# Side-chain changes in a minibinder against a MerR family regulator

The target, a MerR family transcriptional regulator from Acidobacteriota: MAEEPGDDQATLTIGQVARTTGLTVSTIRFYEKEFAGYLRPRKTTGGHRRYRPDDVERLKRIHHLAHELGRPLKEVRETLVSELDPVCLRRDLDLLLEVFENLVQENVKLHQAIQELTERVVALEEERRKRRFKLF

The starting 85-residue minibinder: SEEEEKRKEELEILRSRLEFLRIYVKKHGPKSSLLSFLSKEDRDKLLSVIDKQIEVASGNVELSREELEKQKAVLSRVKRLYGQQ

This is the structural model for those sequences.
């Protein structure tokens, strides 16, 4: 079937994908989580997943390797990575390094903020205890 | 709660993306012109960071501040070298 300009609007829900592929919704969600580097359906503003024809084909590819051929998930990931376009892999590497670095930096900032809050709470509790004893 | 389940899902997605990144760096780095700017030592350090972050995303490990700063240093070096390409 030929794709037209604006096919981004021609999408399926997870339930429609389940009916057309014969997969359970739970299987589809499992593959989406385990292969998020390969299968990334769009989400609506309400958080509902929308599957393009390319997404459905990638889902079928995962199922074929993992279930029909019975390959371990690690081997499936290795096969799917080898199928990615090298030019797209460079762009994906740029994005993943940036996202990865930002996540590490966010964890460092959160850790620092928690430590600072903890120290402030301890100091305030010490001041409260000292003042109560002076009043006695 | 729905917020806790959403965070668990986000961590599973992050773990999966990190697994793909790990395979890419390991399989393509030594033989790919895209990653040839990295020495073996720098690739090994990057892989070590990725491996540890997969453990964190899986809920198996929490990192100390010192470990996070070491990871930040590795990633900053990789990003700098990559940007010089």
């Amino acid at each position: 079937m030929a794709e037209e300009p604006g096919d981004d609007q021609a999408t399926l829900t997870i339930g429609q994908v389940a009916r057309t592929t014969g997969l359970t919704v739970s299987t589809i969600r499992f593959y989406e989580k385990e292969f998020a580097g390969y299968l990334r359906p769009r989400k609506t503003t309400g958080g509902h997943r929308r599957y393009r024809p390319d997404d459905v084909e990638r889902l079928k590819r995962i199922h074929h390797l993992a279930h029909e051929l019975g390959r371990p998930l690690k081997e499936v990931r290795e096969t799917l990575v080898s199928e990615l376009d090298p030019v797209c892999l460079r762009r994906d590497l740029d994005l993943l390094l940036e996202v990865f670095e930002n996540l590490v930096q966010e964890n460092v900032k959160l850790h620092q903020a928690i430590q600072e809050l903890t120290e402030r709470v301890v100091a305030l509790e010490e001041e409260r205890r000292k003042r109560r004893f002076k009043l006695f | 709660s729905e917020e806790e389940e959403k965070r668990k899902e986000e961590l599973e997605i992050l773990r999966s993306r990190l697994e793909f990144l790990r395979i890419y760096v390991k399989k393509h780095g030594p033989k790919s012109s895209l990653l040839s700017f990295l020495s073996k030592e720098d690739r090994d350090k990057l892989l070590s960071v990725i491996d540890k972050q997969i453990e964190v995303a899986s809920g198996n490990v929490e990192l100390s501040r010192e470990e996070l700063e070491k990871q930040k240093a590795v990633l900053s070096r990789v990003k700098r070298l990559y940007g010089q390409q």

The site was mostly helical. The binder's first helix lay across target residues 33–38 and 77–81, while all three of its helices met a long target helix bearing Arg90, Leu93, Leu96 and Phe100. Every structure and outcome here was computed, and none was measured experimentally.

## Isoleucine for Leu21, glutamate for Leu34

Isoleucine in place of Leu21, with glutamate in place of Leu34, was likely an improvement. Binder position 21, in the first helix, extended its contact from the target's Leu96 to Asp92 and Leu93. In the following loop, leucine had merely rested against target Arg90, whereas glutamate formed a salt bridge and a backbone hydrogen bond with it. Either change could have helped, and both entered the incumbent, the best design so far.

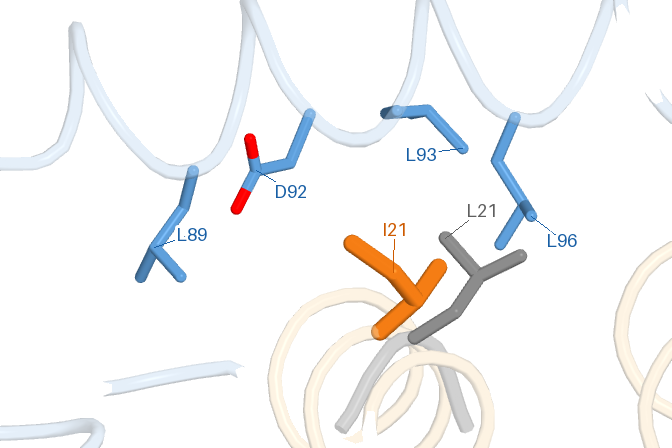
Isoleucine in place of Leu21 near target Leu89, Asp92, Leu93 and Leu96, with the old side chain gray, the new orange and target residues blue. In every panel, a dashed line is a polar contact in that particular model; some don't hold up in repeat predictions, and the text doesn't count them.

## Glutamate for Ser16 and Ser76

Owing to glutamate in place of both Ser16 and Ser76, the complex was predicted to weaken sharply. No reliable binding arrangement emerged. The binder's Ser16 had hydrogen-bonded to the target backbone from Lys33 to Ala36, a close fit that probably left little room for glutamate. Ser76, in the third helix, had only grazed target Glu101.

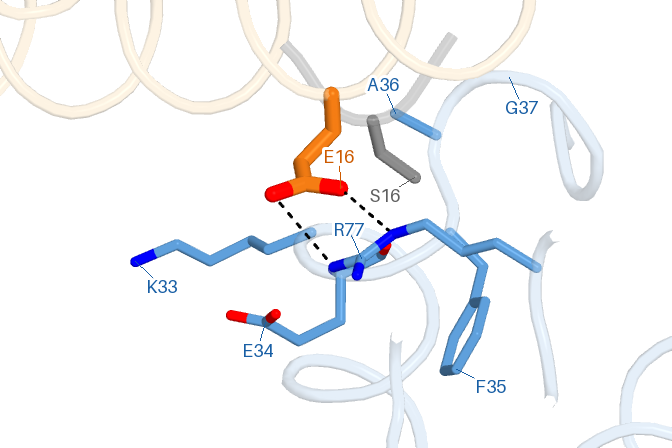
Glutamate in place of Ser16 beside target residues Lys33 to Gly37.

## Isoleucine for Phe20, glutamate for Tyr24

The variant with isoleucine in place of Phe20 and glutamate in place of Tyr24 showed greatly reduced predicted binding. Its position on the target became uncertain. The binder's Phe20 had nestled among target Phe35, Gly37, Tyr38, Arg77, Leu80, Val81 and Leu84, while Tyr24 covered Leu89, Arg90 and Leu93. Removing both rings plausibly left these largely greasy surfaces poorly filled.

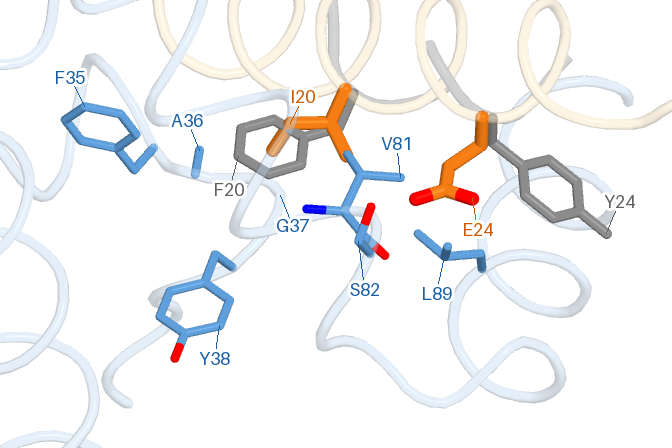
Isoleucine in place of Phe20 and glutamate in place of Tyr24, overlaid on the earlier pose near target Phe35, Tyr38, Val81 and Leu89.

## Aspartate for Glu19 and Ile23

With aspartate in place of both Glu19 and Ile23, the binder was expected to hold the target far less tightly. The model could not place it reliably. Its Glu19 had brushed target Arg77, and Ile23 had rested on Arg77, Glu78 and Val81. Aspartate favors helices poorly, and at position 23 it may also have repelled Glu78.

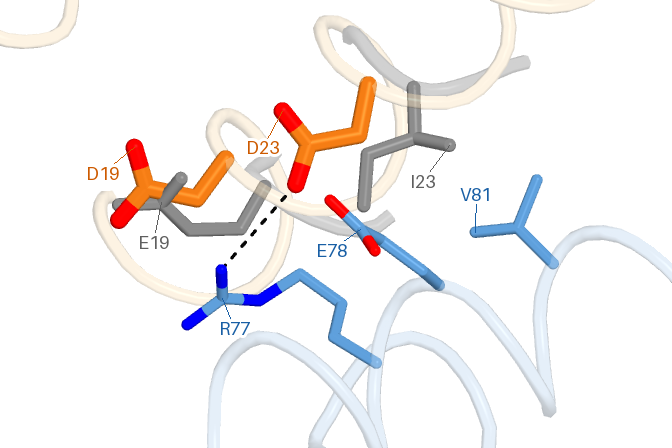
Aspartate in place of Glu19 and Ile23 near target Arg77, Glu78 and Val81.

## Phenylalanine for Ile21, glutamate for Ser76

Phenylalanine in place of Ile21, with glutamate in place of Ser76, was likely a setback. The ring kept the target's Leu93 and Leu96 and reached Phe100, but left Asp92. Binder Glu76 made no lasting contact. The ring's bulk or an acid near target Glu101 could have been responsible.

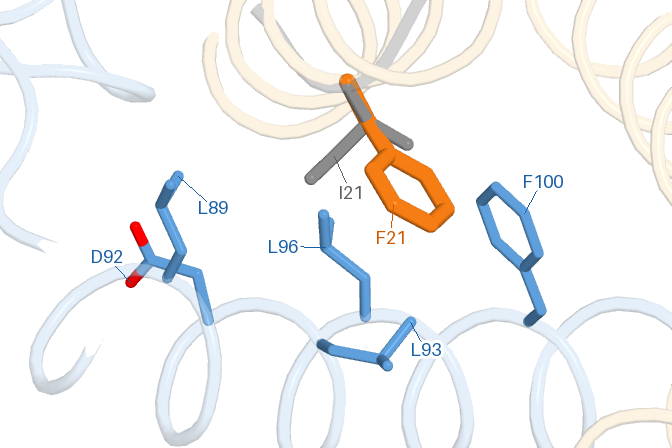
Phenylalanine in place of Ile21 near target Leu93, Leu96 and Phe100.

## Alanine for Phe20, glutamate for Ile54

Alanine in place of Phe20 and glutamate in place of Ile54 made the modelled complex much weaker. No dependable pose remained. The binder's Ile54, in the second helix, had not steadily touched the target, so an emptied pocket at position 20 was the likelier cause, although harm to the binder's fold was possible.

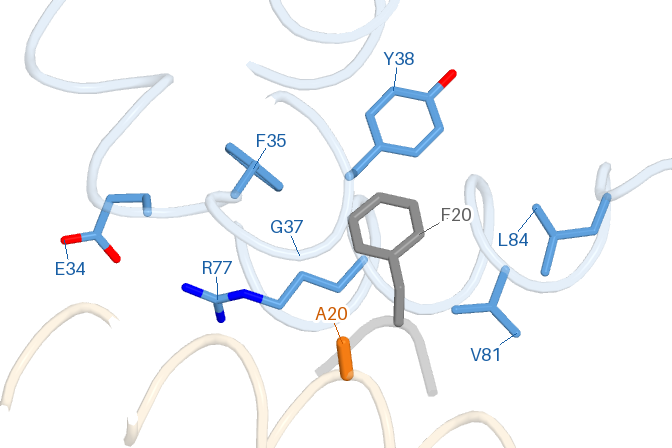
Alanine in place of Phe20 facing target Phe35, Tyr38, Val81 and Leu84.

## Histidine for Lys72, lysine for Leu75

The variant with histidine in place of Lys72 and lysine in place of Leu75 showed essentially unchanged predicted binding. Binder position 72 left target Val104 and just reached Glu101. Lys75 preserved leucine's contact with target Phe100, added Leu97 and formed a salt bridge to Glu101, but the binder's Lys79 lost its own bridge there. The exchange may have cancelled out, and the incumbent stayed.

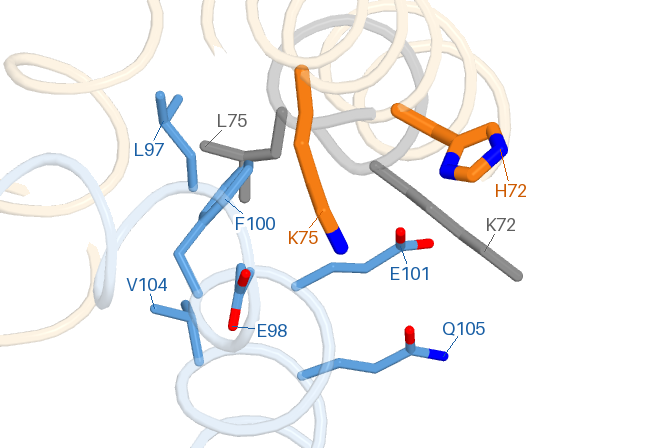
Histidine in place of Lys72 and lysine in place of Leu75 near target Leu97, Phe100, Glu101 and Val104.

## Methionine for Ile13, histidine for Arg15

With methionine in place of Ile13 and histidine in place of Arg15, far looser binding was expected. The binder had no trustworthy placement. Its Ile13 had sat against target Ala36, and Arg15 had paired with target Glu34, despite lying near the like-charged Arg77. Histidine, shorter and mostly neutral, would struggle to keep that salt bridge.

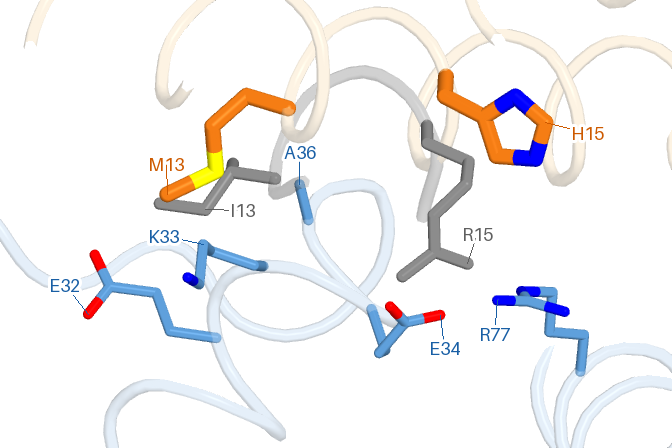
Methionine in place of Ile13 and histidine in place of Arg15 near target Glu34, Ala36 and Arg77.

## Histidine for Tyr24, asparagine for Phe37

Histidine in place of Tyr24, with asparagine in place of Phe37, was likely a step backward. The smaller ring retained target Leu89 but lost Arg90 and Leu93, and the binder's loop residue 37 gave up its faint contact with Arg90. Both changes reduced nonpolar surface, which may explain the decline.

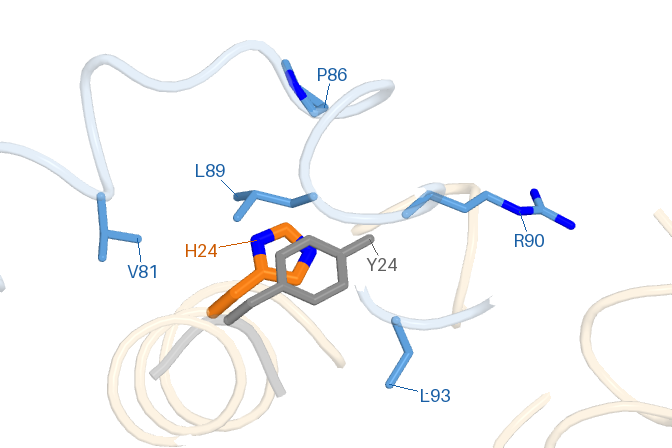
Histidine in place of Tyr24 near target Leu89, Arg90 and Leu93.

## Glutamate for Lys40, tryptophan for Gln85

Owing to glutamate in place of Lys40 and tryptophan in place of Gln85, the complex was predicted to strengthen. The binder's last residue, previously without a steady partner, now lay against target Arg90, a pairing that suits aromatic rings. Position 40 made no lasting target contact either way, while binder Arg17 gained a salt bridge to target Asp92. Both changes joined the incumbent, their separate effects unknown.

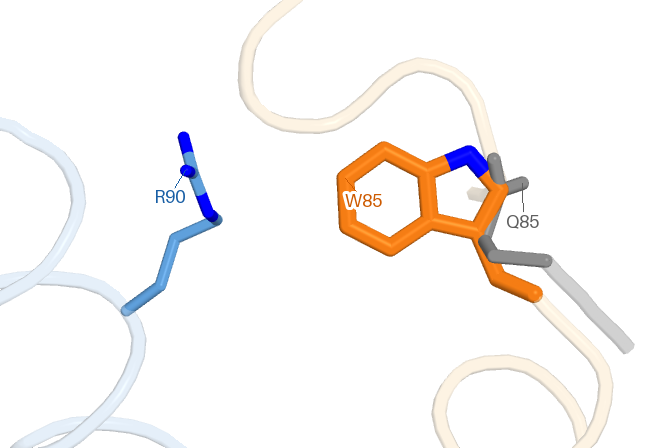
Tryptophan in place of Gln85 beside target Arg90.

## Valine for Leu14 and Tyr24

The variant with valine in place of both Leu14 and Tyr24 showed much poorer predicted binding. It settled into no convincing pose. The binder's Leu14 had touched target Phe100, and Tyr24 had covered Leu89 and Arg90. Valine was probably too short to stand in for them.

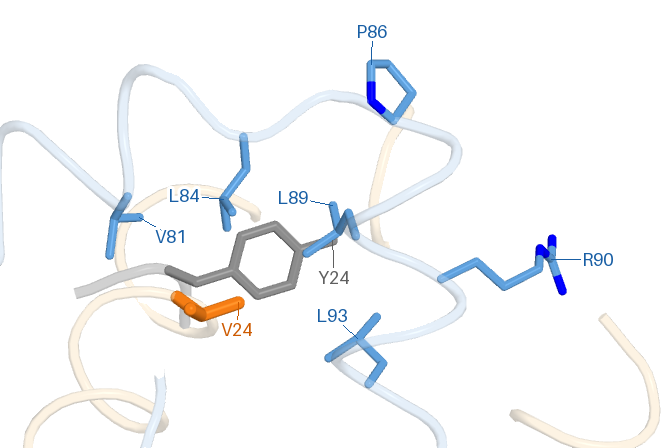
Valine in place of Tyr24 near target Pro86, Leu89 and Arg90.

## Leucine for Gln53, glutamine for Arg65

With leucine in place of Gln53 and glutamine in place of Arg65, the binder was expected to bind less tightly. Leucine simply kept the contact with target Phe100. Arginine had leaned on target His111, but the shorter glutamine only skimmed it, Asn107 and Val108. The binder's Leu14 and Leu18 also slipped off Phe100, so the cost may have been spread out.

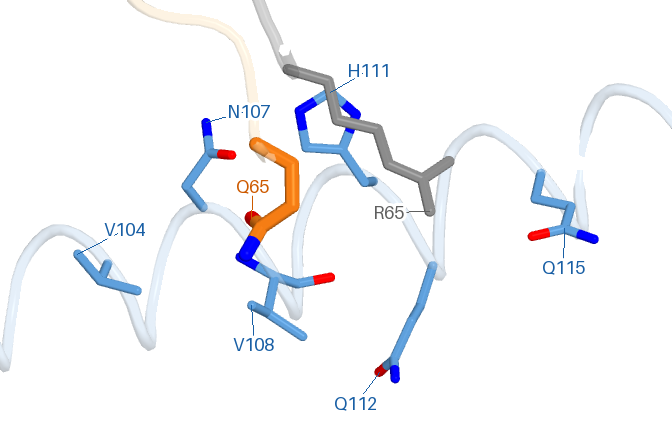
Glutamine in place of Arg65 near target Asn107, Val108 and His111.

## Leucine for Ile23, histidine for Tyr82

Leucine in place of Ile23, with histidine in place of Tyr82, was likely a major setback. The docking became unreliable. The binder's Tyr82 had met target Asp94 and hydrogen-bonded to the Arg90 backbone, a reach histidine may lack. Leucine's different branching could also have disturbed the fit against target Arg77, Glu78 and Val81.

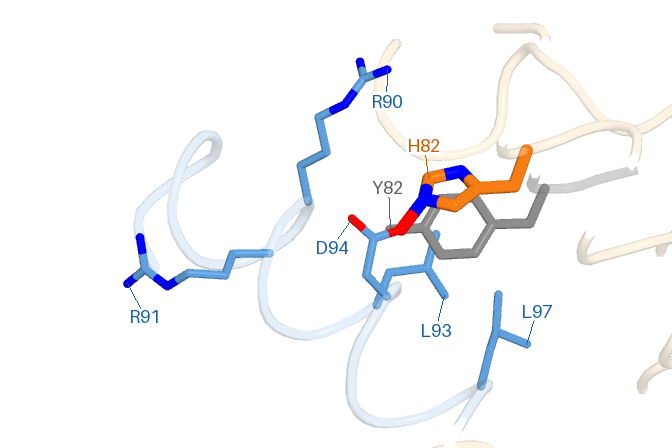
Histidine in place of Tyr82 near target Arg90, Leu93 and Asp94.

## Lysine for Ile13, leucine for Ile23

Lysine in place of Ile13 and leucine in place of Ile23 weakened the computed complex severely. Its geometry was again uncertain. Lysine replaced a nonpolar contact with target Ala36 and brought positive charge near target Lys33 and Arg49. Leucine at binder position 23 had now featured in two steep declines, though never alone.

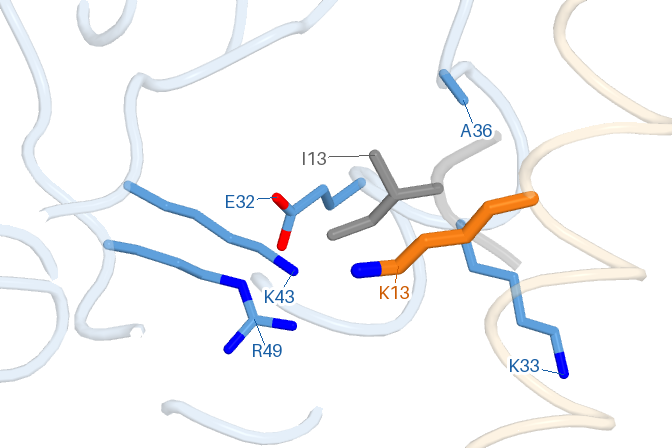
Lysine in place of Ile13 near target Lys33, Ala36 and Arg49.

## Valine for Leu14, arginine for Lys79

The variant with valine in place of Leu14 and arginine in place of Lys79 showed reduced predicted binding. Arginine kept the salt bridge to target Glu101 and added Leu97 and Glu98, but valine scarcely reached Phe100. The pose survived, suggesting that the earlier double-valine collapse depended on replacing the binder's Tyr24.

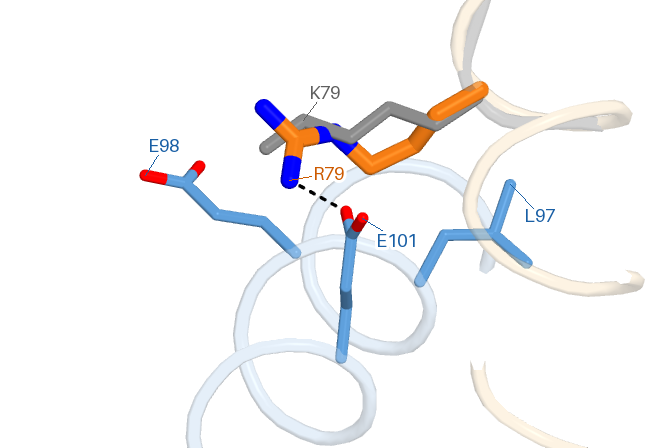
Arginine in place of Lys79 near target Leu97, Glu98 and Glu101.

## Leucine for Glu34, glutamate for Ser76

With leucine in place of Glu34 and glutamate in place of Ser76, much weaker binding was expected. No clear pose was found. The binder's Glu34 had touched target Pro86 and paired with Arg90, and Ser76 had by now formed a hydrogen bond to Glu101. The starting design had docked with Leu34, so the added acid facing Glu101 probably contributed.

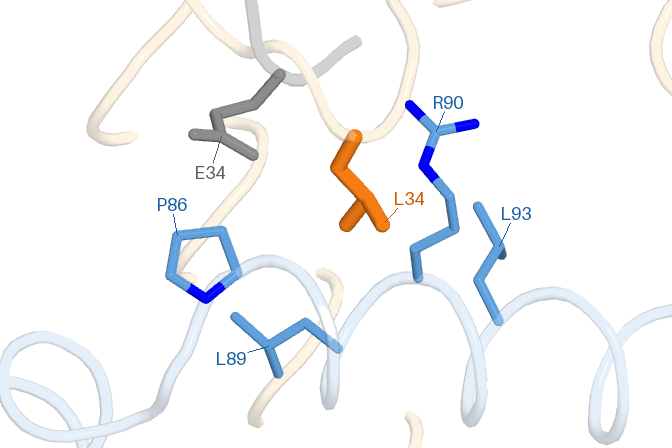
Leucine in place of binder Glu34 near target Pro86 and Arg90.

## Tyrosine for Arg43, glutamine for Trp85

Tyrosine in place of Arg43, with glutamine in place of Trp85, was likely a large improvement. In the second helix, arginine had lacked a steady target contact, whereas tyrosine settled on target Leu93, a natural partner for a ring. The restored Gln85 hydrogen-bonded to target Arg90 where tryptophan had lain against it. Farther away, binder Arg7 and Leu11 reached target Leu103, and Arg7 paired with Glu106, suggesting a broader adjustment. This variant became the incumbent.

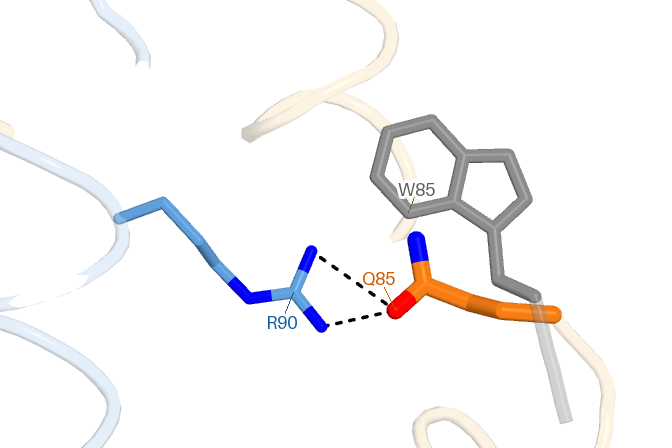
Glutamine in place of Trp85 beside target Arg90.

## Tyrosine for Ile13, aspartate for Tyr43

Owing to tyrosine in place of Ile13 and aspartate in place of Tyr43, the complex was predicted to weaken greatly. Binder Tyr13 kept target Ala36, added Lys33 and hydrogen-bonded to Arg49. Asp43, however, lost target Leu93, while binder Leu46 left Leu97 and Gln85 lost its bond to Arg90. Those losses apparently outweighed the new contacts.

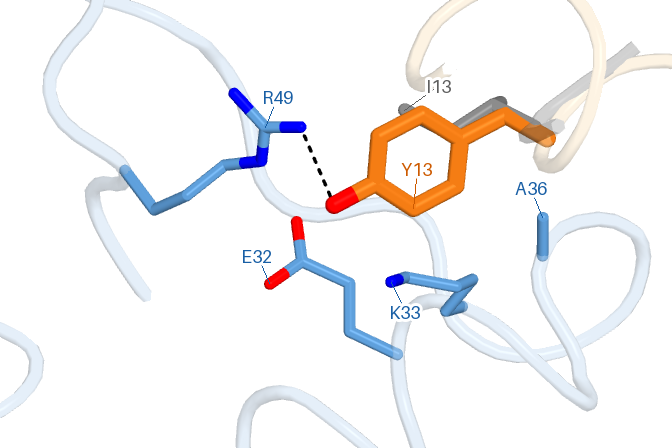
Tyrosine in place of Ile13 near target Lys33, Ala36 and Arg49.

## What this target wants

The best design overall: SEEEEKRKEELEILRSRLEFIRIYVKKHGPKSSELSFLSEEDYDKLLSVIDKQIEVASGNVELSREELEKQKAVLSRVKRLYGQQ

It carried Ile21, Glu34, Glu40 and Tyr43, with Gln85 restored. Its modelled interface was confident, and its predicted binding far exceeded that of the start.

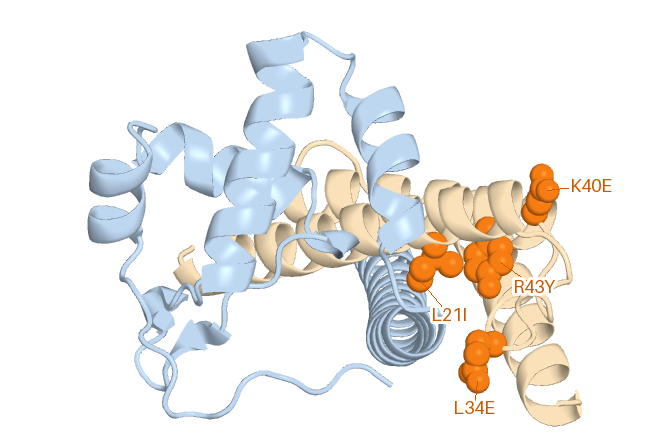
The final complex, with the target pale blue, the binder pale orange and side chains that differ from the start as orange spheres.

Because changes came in pairs, single-position preferences remain inferences. On the binder's first helix, the predictions favored small, polar Ser16 against the target backbone, aromatic Phe20 in the pocket by target Phe35 and Tyr38, and Tyr24 over target Leu89. Isoleucine suited binder positions 13, 21 and 23, and leucine position 14.

Along the target's long helix, they favored nonpolar cover for Leu93, Leu96 and Phe100, including binder Tyr43 on Leu93. Around that patch, binder Glu34 and Gln85 suited target Arg90, Tyr82 hydrogen-bonded to target Asp94, and Lys79 supplied a positive charge for target Glu101.

The predictions argued against shrinking the binder's aromatic contacts, enlarging Ser16, or putting acids at binder positions 23, 24, 43 and 76.